The target is the Peptidase A2 domain-containing protein from Legionella, and the binder is a 64-residue minibinder.

Target sequence: MIRKIGLTTLLMTSLFSSNPALSAHENYLTPGVSISYELKPNSPELVTNVSWWPISAECTLGTEEGSTKISVLNSKKSVSINGSKLTPNQKIVLDVKDKQVLAILADSGAQVELINLGEKVIRATCMPLGPNLG
Starting binder sequence: NEEAIIAVREMIQSMENQLEFAKIGFKENLSPEKYEKNASASEIYTRLKKAEFLEIIKILEAQQ

Here is the predicted structure of the unmutated complex.
């Protein structure tokens, strides 16, 4: 009698299908600390300015796909990307190309969720700077 | 109010630590011109924010 195979298969399916609460990987922006991270396809990455200052940063993106898309959700406070200001809970989709530079301004404590909507890893290298005293 | 004062003093120390660490990173990674701009802006911002927190401490001390 082979009855246990069905239960085991159901449990394995249930574990994989019922695990939508995988935590997003957290990344922190700290002034003066260059950071490199990977955006794996469809895997959320949180990026937070944990400093006391509003940060300006330039992030260079690398992709093997020529062009691709990134979903950006401004989940806390405010961020500007290439001059476009986002508000809390605003979500946009960016078209990005290999070697594209994103100019980011992030309030102290600001957070975004990034999701690589492409099929290949996107690499990001950022250099967070000091406050912009205009 | 003593616990609140201690917490604010710890925030001030955290700002000073952040400034010190950031300047090291700016020095290691930026051109001299960019270093001076970013370090100066960071020092000014930190000094102004500390003054705000020191005023908070002064108010809390007056309530004791």
């Amino acid at each position: 009698m082979i009855r246990k195979i069905g239960l085991t298969t159901l449990l394995m399916t249930s574990l994989f299908s019922s695990n939508p609460a995988l935590s997003a990987h957290e990344n922190y922006l700290t002034p003066g600390v260059s950071i490199s991270y990977e955006l794996k396809p469809n895997s959320p990455e949180l990026v937070t300015n944990v400093s006391w200052w509003p940060i300006s940063a330039e992030c260079t993106l690398g992709t093997e796909e020529g062009s691709t898309k990134i979903s950006v959700l401004n989940s806390k406070k405010s961020v500007s990307i290439n001059g476009s200001k986002l508000t809390p809970n605003q979500k946009i989709v960016l078209d990005v190309k290999d070697k594209q530079v994103l100019a980011i301004l992030a309030d102290s404590g600001a957070q975004v969720e990034l999701i690589n909507l492409g099929e290949k890893v996107i690499r990001a290298t950022c250099m967070p700077l000091g406050p912009n005293l205009g | 109010n003593e616990e609140a004062i201690i917490a604010v003093r710890e925030m001030i120390q955290s700002m000073e630590n952040q400034l010190e660490f950031a300047k090291i990173g700016f020095k290691e990674n930026l051109s001299p011109e960019k270093y001076e701009k970013n370090a100066s802006a960071s020092e000014i911002y930190t000094r102004l924010k500390k003054a705000e927190f020191l005023e908070i401490i002064k108010i809390l001390e007056a309530q004791q």

Every structure described here is modelled, and the direction of every change in affinity is a computed prediction that no experiment has checked.

Trial 1 makes one replacement in the starting design, Y45F on helix 2 of the binder. It is expected to leave affinity about where it was, so the starting design remains the incumbent, meaning the best design so far. Y45 lies against W53, P54 and P131 of the target. F45 keeps all of those neighbors and adds target L133, while the binder's L19 loses its packing on W53. The two side chains differ only by a hydroxyl, so the likely reading is that the aromatic ring does most of the work here and the hydroxyl adds little.

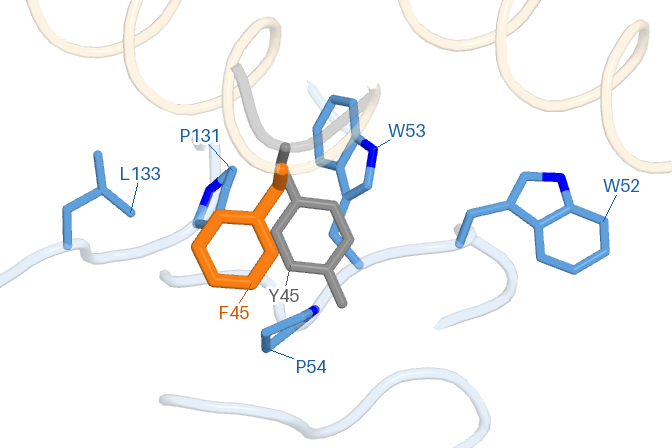
Close-up of Y45F, with the old side chain in gray, the new one in orange and target residues W52, W53, P54, P131 and L133 in blue. These views use one predicted model apiece and draw its polar contacts as dashes; some don't hold up in repeat predictions, and the text doesn't count them.

Trial 2 combines Q18L on helix 1 with N38F, T46S and F53L on helix 2. Together they are expected to reduce affinity sharply, and the incumbent stays. In the incumbent, Q18 packs on target S51, W52 and W53 and its side chain hydrogen-bonds to the backbone of W52. N38 packs on target L129 and hydrogen-bonds to the backbone of G130, F53 packs on W52, and T46 only grazes W53. The model doesn't settle on a trustworthy way for the variant to sit, so there are no new contacts to compare. One plausible factor is that L18 and F38 cannot make the side-chain hydrogen bonds that Q18 and N38 made, but the four changes can't be separated.

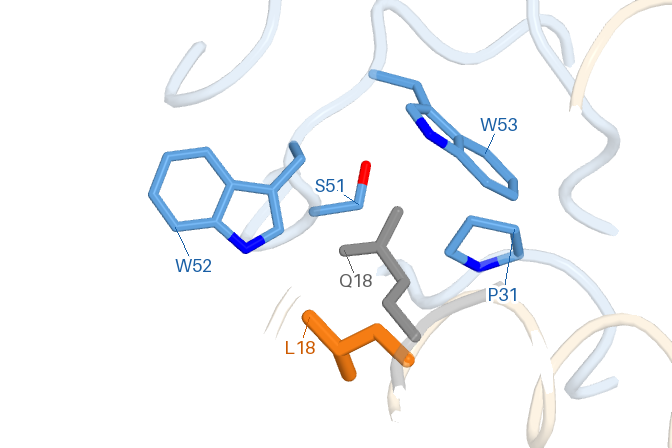
Close-up of Q18L, with the variant laid onto the earlier design's pose and target residues P31, S51, W52 and W53 drawn.

Trial 3 brings in M11R and F26R on helix 1, and A41D and I44V on helix 2. A large loss of affinity is expected, and the incumbent is unchanged. M11 packs on target W52, F26 sits among P31, G32, L129 and G130, and both A41 and I44 rest on L133. Once again the variant has no binding arrangement that can be relied on. Three of the four replacements put a charge where an uncharged side chain had met a largely nonpolar patch of the target, which probably costs more than the mild trim from I to V. That remains an inference about the group, not a verdict on any one residue.

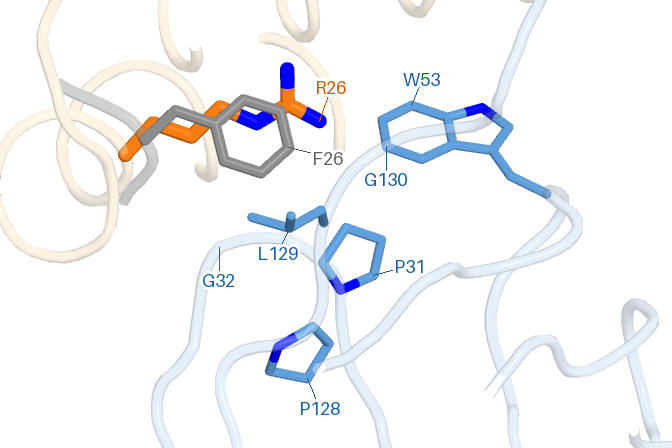
Close-up of F26R, with the variant laid onto the earlier design's pose and target residues P31, G32, W53, P128, L129 and G130 drawn.

Trial 4 groups Q18M and A22K on helix 1, L30K in the loop between the helices, and N38S on helix 2. This set, too, is expected to reduce affinity by a wide margin, and the incumbent holds. Q18 and N38 have the roles described above, A22 packs on target P31 and W53, and L30 packs on L129. The variant's placement is too uncertain to read any replacement contacts from it. Lysines at 22 and 30 would bring charge to spots where small or greasy side chains had met proline, tryptophan and leucine, a likely but unisolated part of the problem.

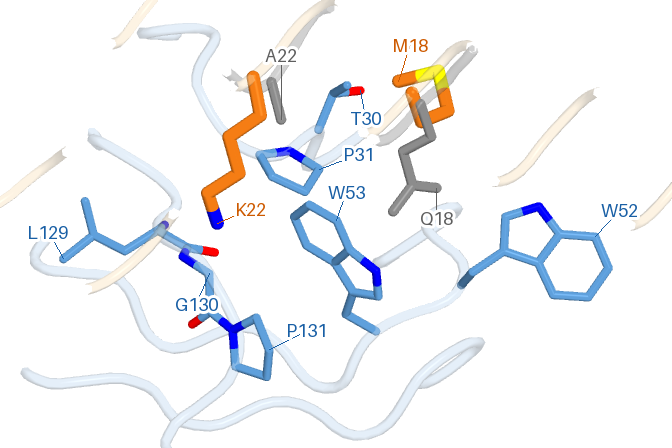
Close-up of Q18M and A22K, with the variant laid onto the earlier design's pose and target residues T30, P31, W52, W53, L129, G130 and P131 drawn.

Trial 5 tests a single replacement, A41I on helix 2. Affinity is expected to hold steady, with no real gain, so the incumbent stays in place. A41 packs on target L133, and I41 reaches P131 as well. The larger nonpolar side chain seems to be tolerated, but the extra contact apparently brings no predicted benefit.

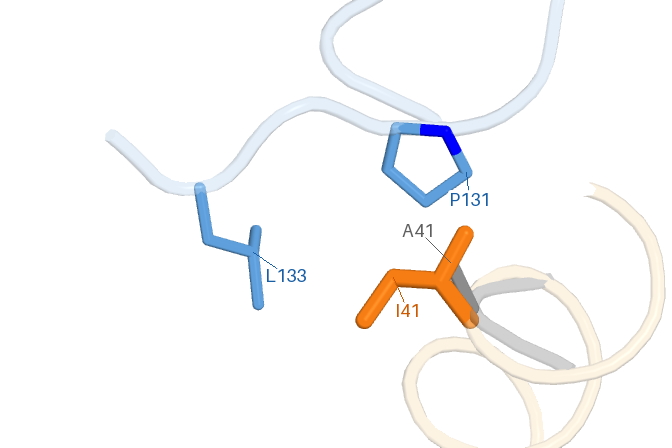
Close-up of A41I, with the old binder laid onto the new pose and target residues P131 and L133 drawn.

Trial 6 puts M11K and G25R on helix 1 together with S42Q and I44E on helix 2. The combination is expected to reduce affinity greatly, and the incumbent is kept. M11 packs on target W52, S42 on W53 and I44 on L133, while G25 barely meets G32 and M127. No dependable pose emerges for the variant. K11 and E44 both swap a nonpolar side chain for a charged one beside nonpolar target residues, which fits the result, although G25R and S42Q may contribute too.

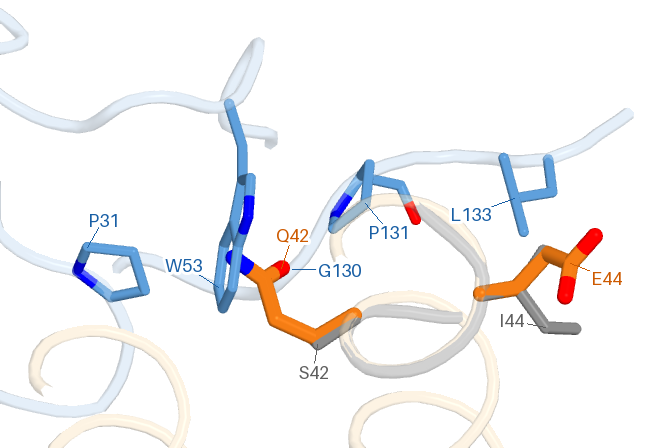
Close-up of S42Q and I44E, with the variant laid onto the earlier design's pose and target residues P31, W53, G130, P131 and L133 drawn.

Trial 7 is one replacement, S42M on helix 2. It is expected to enhance affinity, and the design carrying M42 becomes the incumbent. S42 touches only target W53. M42 packs on P31, W53 and G130, and its own backbone also hydrogen-bonds to W53. Nearby, M15 gains packing on W53, while S14 loses W52 and Q18 loses both S51 and its hydrogen bond to the backbone of W52. A long, flexible, nonpolar side chain probably fills the space between these target residues better than a small polar one, enough to outweigh the losses on helix 1.

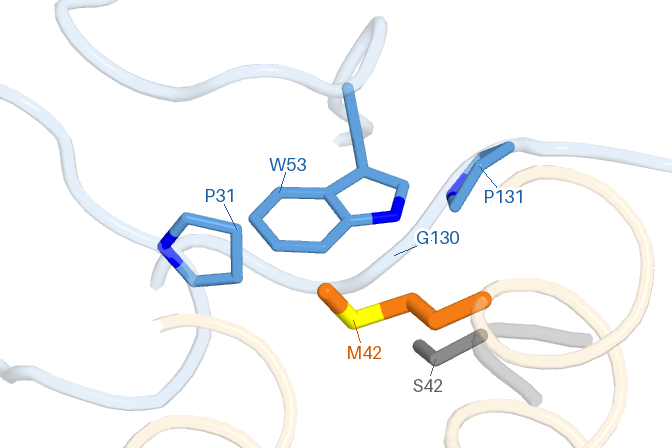
Close-up of S42M, with target residues P31, W53, G130 and P131 drawn.

Trial 8 changes G25R on helix 1. It is expected to reduce affinity, and the M42 design remains the incumbent. G25 hardly meets target G32, whereas R25 packs on it. The added contact doesn't explain the loss. One possibility is that a long charged side chain costs more to hold in place than this packing returns.

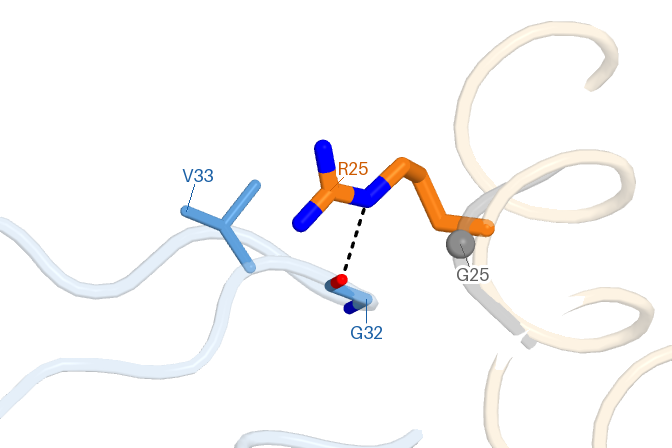
Close-up of G25R, with target residues G32 and V33 drawn.

Trial 9 goes back to position 45 on helix 2 with Y45W. The expected affinity is essentially unchanged, and the incumbent stays. In this design Y45 packs on target W53 and P54, and W45 spreads over W52, W53, P54 and P131. As with phenylalanine earlier, another aromatic side chain is accepted here, and the broader contact alone doesn't bring a predicted gain.

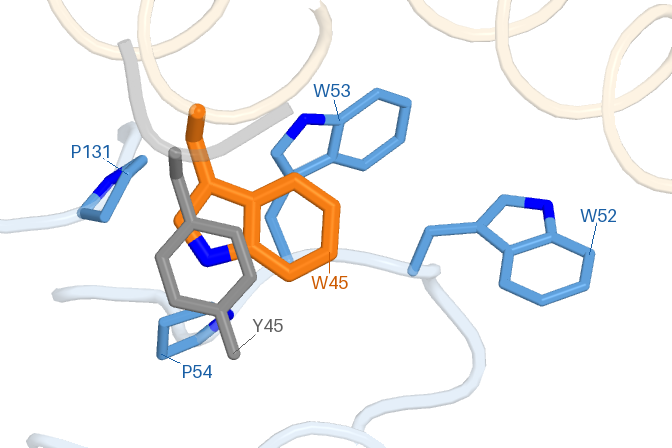
Close-up of Y45W, with target residues W52, W53, P54 and P131 drawn.

Trial 10 joins G25R and N29Q on helix 1 with Y45W and L48K on helix 2. The set is expected to enhance affinity, and all four replacements are carried forward in the new incumbent. R25 now packs on target G32 and its side chain hydrogen-bonds to that residue's backbone. Q29 keeps the packing on M127 that N29 had and also hydrogen-bonds to the backbone of G32. W45 packs on W53, P54 and P131, while position 48 has no lasting contact with the target before or after. Alone, G25R was unfavorable and Y45W neutral, so the benefit belongs to the combination. The new polar contacts at G32 may be part of it, but N29Q and L48K were never tested separately.

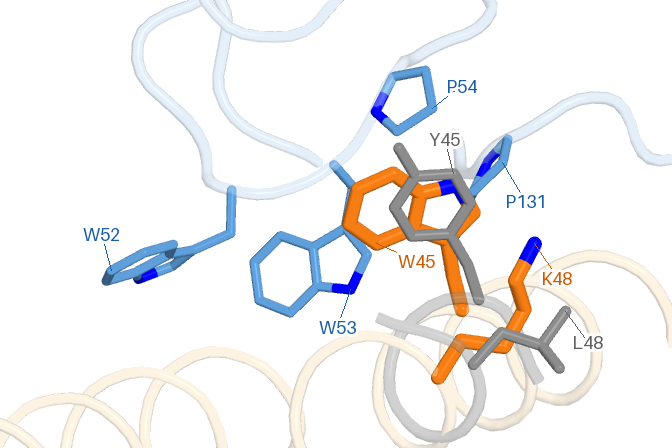
Close-up of Y45W and L48K, with target residues W52, W53, P54 and P131 drawn.

Trial 11 tries S14Q and L19E on helix 1 alongside I44T and F53N on helix 2. It is expected to reduce affinity, and the incumbent stands. Q14 grazes target W52 just as S14 did, and E19 still packs on W53 as L19 did. The clearer changes are on helix 2, where I44 gives up L133 and F53 gives up W52, with no steady contact in their place. Smaller or more polar side chains probably suit those nonpolar neighbors less well, though the four effects are mixed.

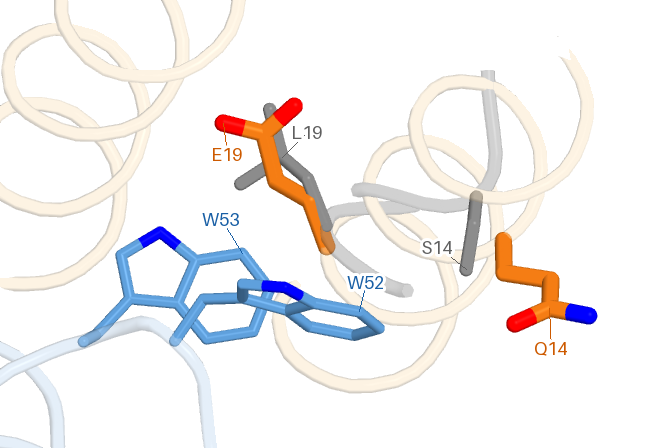
Close-up of L19E and S14Q, with target residues W52 and W53 drawn.

Trial 12 replaces R25Q and F26H on helix 1, and N38I and A41E on helix 2. Affinity is expected to drop heavily, so the incumbent is retained. Q25 packs on target G32 and V33 but loses the hydrogen bond to the G32 backbone. H26 keeps P31 and G32, loses L129, and hydrogen-bonds to the backbone of G130. I38 still packs on L129 but no longer bonds to G130, and E41 trades P131 for N132 and L133, with a hydrogen bond to the L133 backbone. Elsewhere, Q18 gains W52, M15 loses W53, and A22 and M42 both lose P31. New hydrogen bonds evidently don't rescue the set. Weaker nonpolar packing is a reasonable suspect, but no single replacement can be blamed.

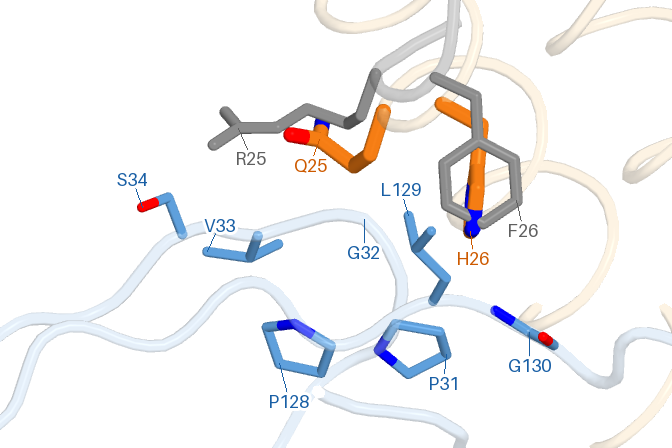
Close-up of F26H and R25Q, with target residues P31, G32, V33, S34, P128, L129 and G130 drawn.

Trial 13 is R25K on helix 1. It is expected to make little difference to affinity, and the incumbent keeps R25. Both side chains pack on target G32, but K25 lacks the hydrogen bond to its backbone. Since both carry a positive charge, charge and length may matter more here than that one bond.

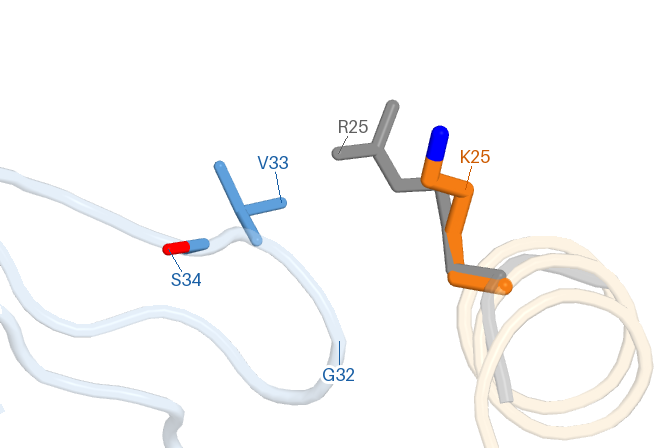
Close-up of R25K, with target residues G32, V33 and S34 drawn.

Trial 14 makes the replacement Q18E on helix 1. It is expected to enhance affinity, and E18 joins the incumbent. Q18 packs on target W53, while E18 packs on both W52 and W53. Around it, R25 shifts its hydrogen bond from the backbone of G32 to that of P31 and adds packing on V33, A22 loses P31, and Q29 loses M127. The two side chains are nearly the same size, so the negative charge is the main difference, yet the contacts don't show what that charge gains.

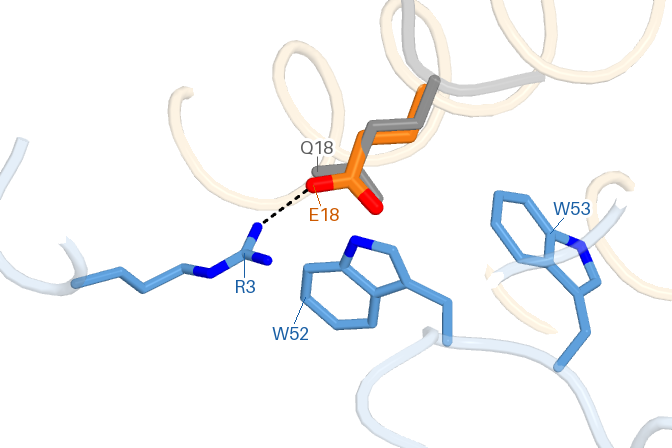
Close-up of Q18E, with target residues R3, W52 and W53 drawn.

Trial 15 stays at the same position with E18F. A steep fall in affinity is expected, and the incumbent keeps E18. F18 packs on target W52 and W53 exactly as E18 does, so direct contact doesn't explain the fall. Other changes are mixed: F21 gains V33, A22 gains P31, R25 returns its hydrogen bond to the G32 backbone and loses V33, and N38 loses its hydrogen bond to the G130 backbone. The likeliest lesson is that position 18 favors a polar or charged side chain, even next to tryptophans.

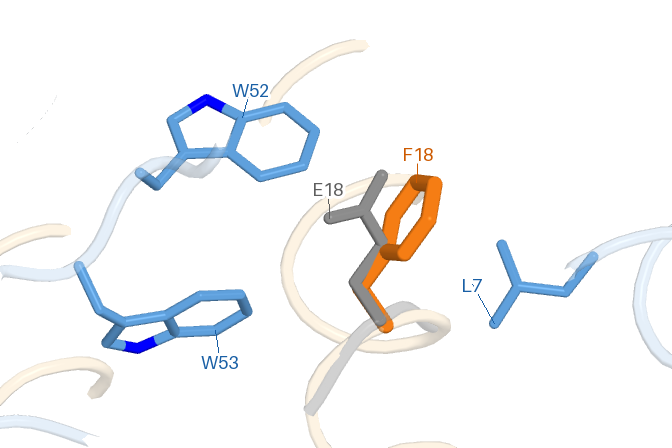
Close-up of E18F, with the old binder laid onto the new pose and target residues L7, W52 and W53 drawn.

Trial 16 puts T46I on helix 2. It is expected to reduce affinity strongly, and the incumbent is unchanged. In this design T46 hydrogen-bonds to target W53. I46 packs on W53 but cannot form that bond through its side chain, M15 loses W53, and S14 gains a hydrogen bond to W52. The lost hydroxyl is the simplest explanation, though such a large drop may involve more than one bond.

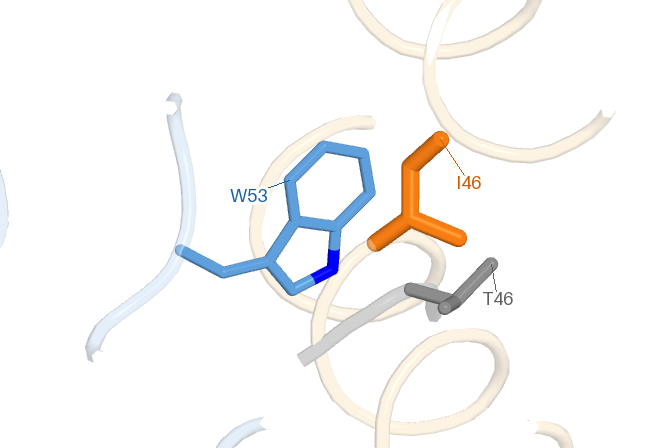
Close-up of T46I, with target residue W53 drawn.

Trial 17 combines E18I and L19F on helix 1 with A41S and I44V on helix 2. The group is expected to reduce affinity substantially, leaving the incumbent in place. I18 keeps target W53 but loses W52, and F19 still packs on W53. S41 keeps P131, adding a hydrogen bond to its backbone, but loses L133, which V44 doesn't steadily touch either. A22 gains P31, and F26 and Q29 gain M127, while R25 loses its P31 bond and V33, and Q29 its bond to G32. Losing the charge at 18 fits the previous results there, but the other three changes cloud the picture.

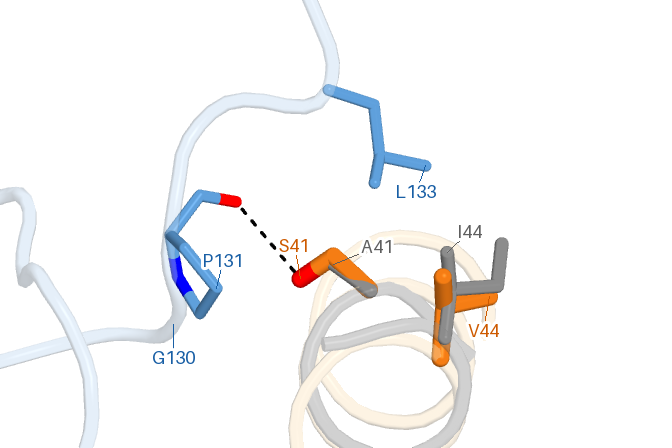
Close-up of A41S and I44V, with target residues G130, P131 and L133 drawn.

Trial 18 is the single replacement L19W on helix 1. It is expected to reduce affinity, and L19 stays in the incumbent. Both side chains pack on target W53, and Q29 even gains M127, so the contacts don't account for the loss. Tryptophan is much larger than leucine, and the space at this position may simply not suit that bulk.

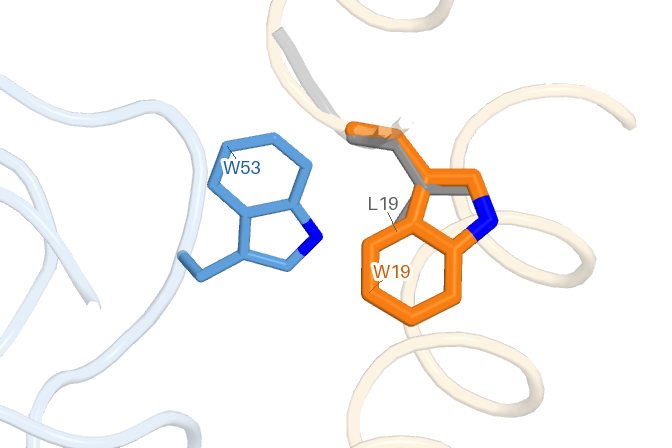
Close-up of L19W, with target residue W53 drawn.

Trial 19 sets M15L, E18Y and L19H on helix 1 beside M42I on helix 2. Together they are expected to reduce affinity severely, and the incumbent is kept. M15 and E18 both pack on target W52 and W53, L19 packs on W53, and M42 packs on P31, W53 and G130. The model can't place the variant with any assurance, so its own contacts are unknown. All four changes fall on side chains that meet W53, and disturbing them together probably undermines that region, without showing which one matters most.

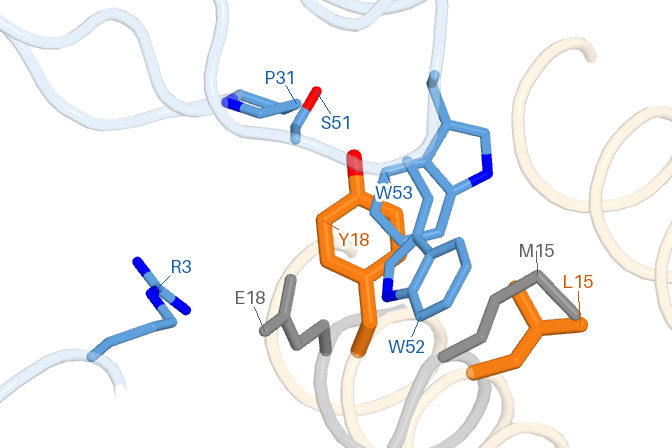
Close-up of E18Y and M15L, with the variant laid onto the earlier design's pose and target residues R3, P31, S51, W52 and W53 drawn.

The best design is therefore the one reached with Q18E. It carries Q18E, G25R, N29Q, S42M, Y45W and L48K, and is expected to have far greater affinity than the starting design.

Final binder sequence: NEEAIIAVREMIQSMENELEFAKIRFKEQLSPEKYEKNASAMEIWTRKKKAEFLEIIKILEAQQ

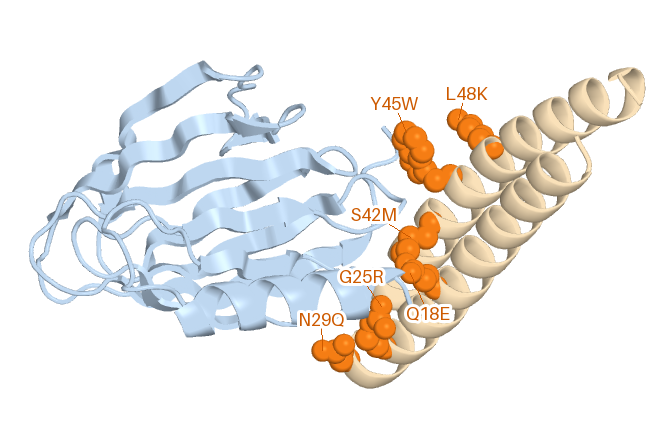
The whole final complex, with the target in pale blue, the binder in pale orange and the side chains that differ from the start as orange spheres.

What does this target want from a binder? The predictions favor two helices that close around the target's W52 and W53, with further support along P31 to V33 and L129 to L133.

The clearest lessons come from single replacements. At position 42, a long nonpolar methionine is favored over serine, since it spans P31, W53 and G130. Position 18 favors glutamate over glutamine and strongly disfavors phenylalanine, and the sets that put leucine, methionine, isoleucine or tyrosine there also fare badly. Position 46 favors threonine, which can hydrogen-bond to W53, over isoleucine. Position 19 favors leucine over the bulkier tryptophan. Position 45 wants an aromatic ring, and tyrosine, phenylalanine and tryptophan look much alike when exchanged alone. Position 41 accepts alanine or isoleucine.

Position 25 depends on its surroundings. Arginine is unfavorable alone but part of a favorable set with Q29, W45 and K48, and lysine then serves about as well. Q29 itself, with its hydrogen bond to G32, is promising but unproven in isolation.

Other advice rests on mixed sets and deserves more caution. It seems wise to keep M11, M15 and F53 against the tryptophans, F26 against P31, G32 and L129, L30 on L129, and N38 where it can both pack on L129 and hydrogen-bond to the backbone of G130. I44 has only a light touch on L133 in the later designs, but no set that changes it does well.

As for what to avoid, the predictions speak against placing charges at 11, 26, 41 or 44, against trading the polar side chain at 18 for a greasy one, and against counting contacts as if each new one must help. Several replacements here keep or widen their contacts and are still expected to bind no better, or worse.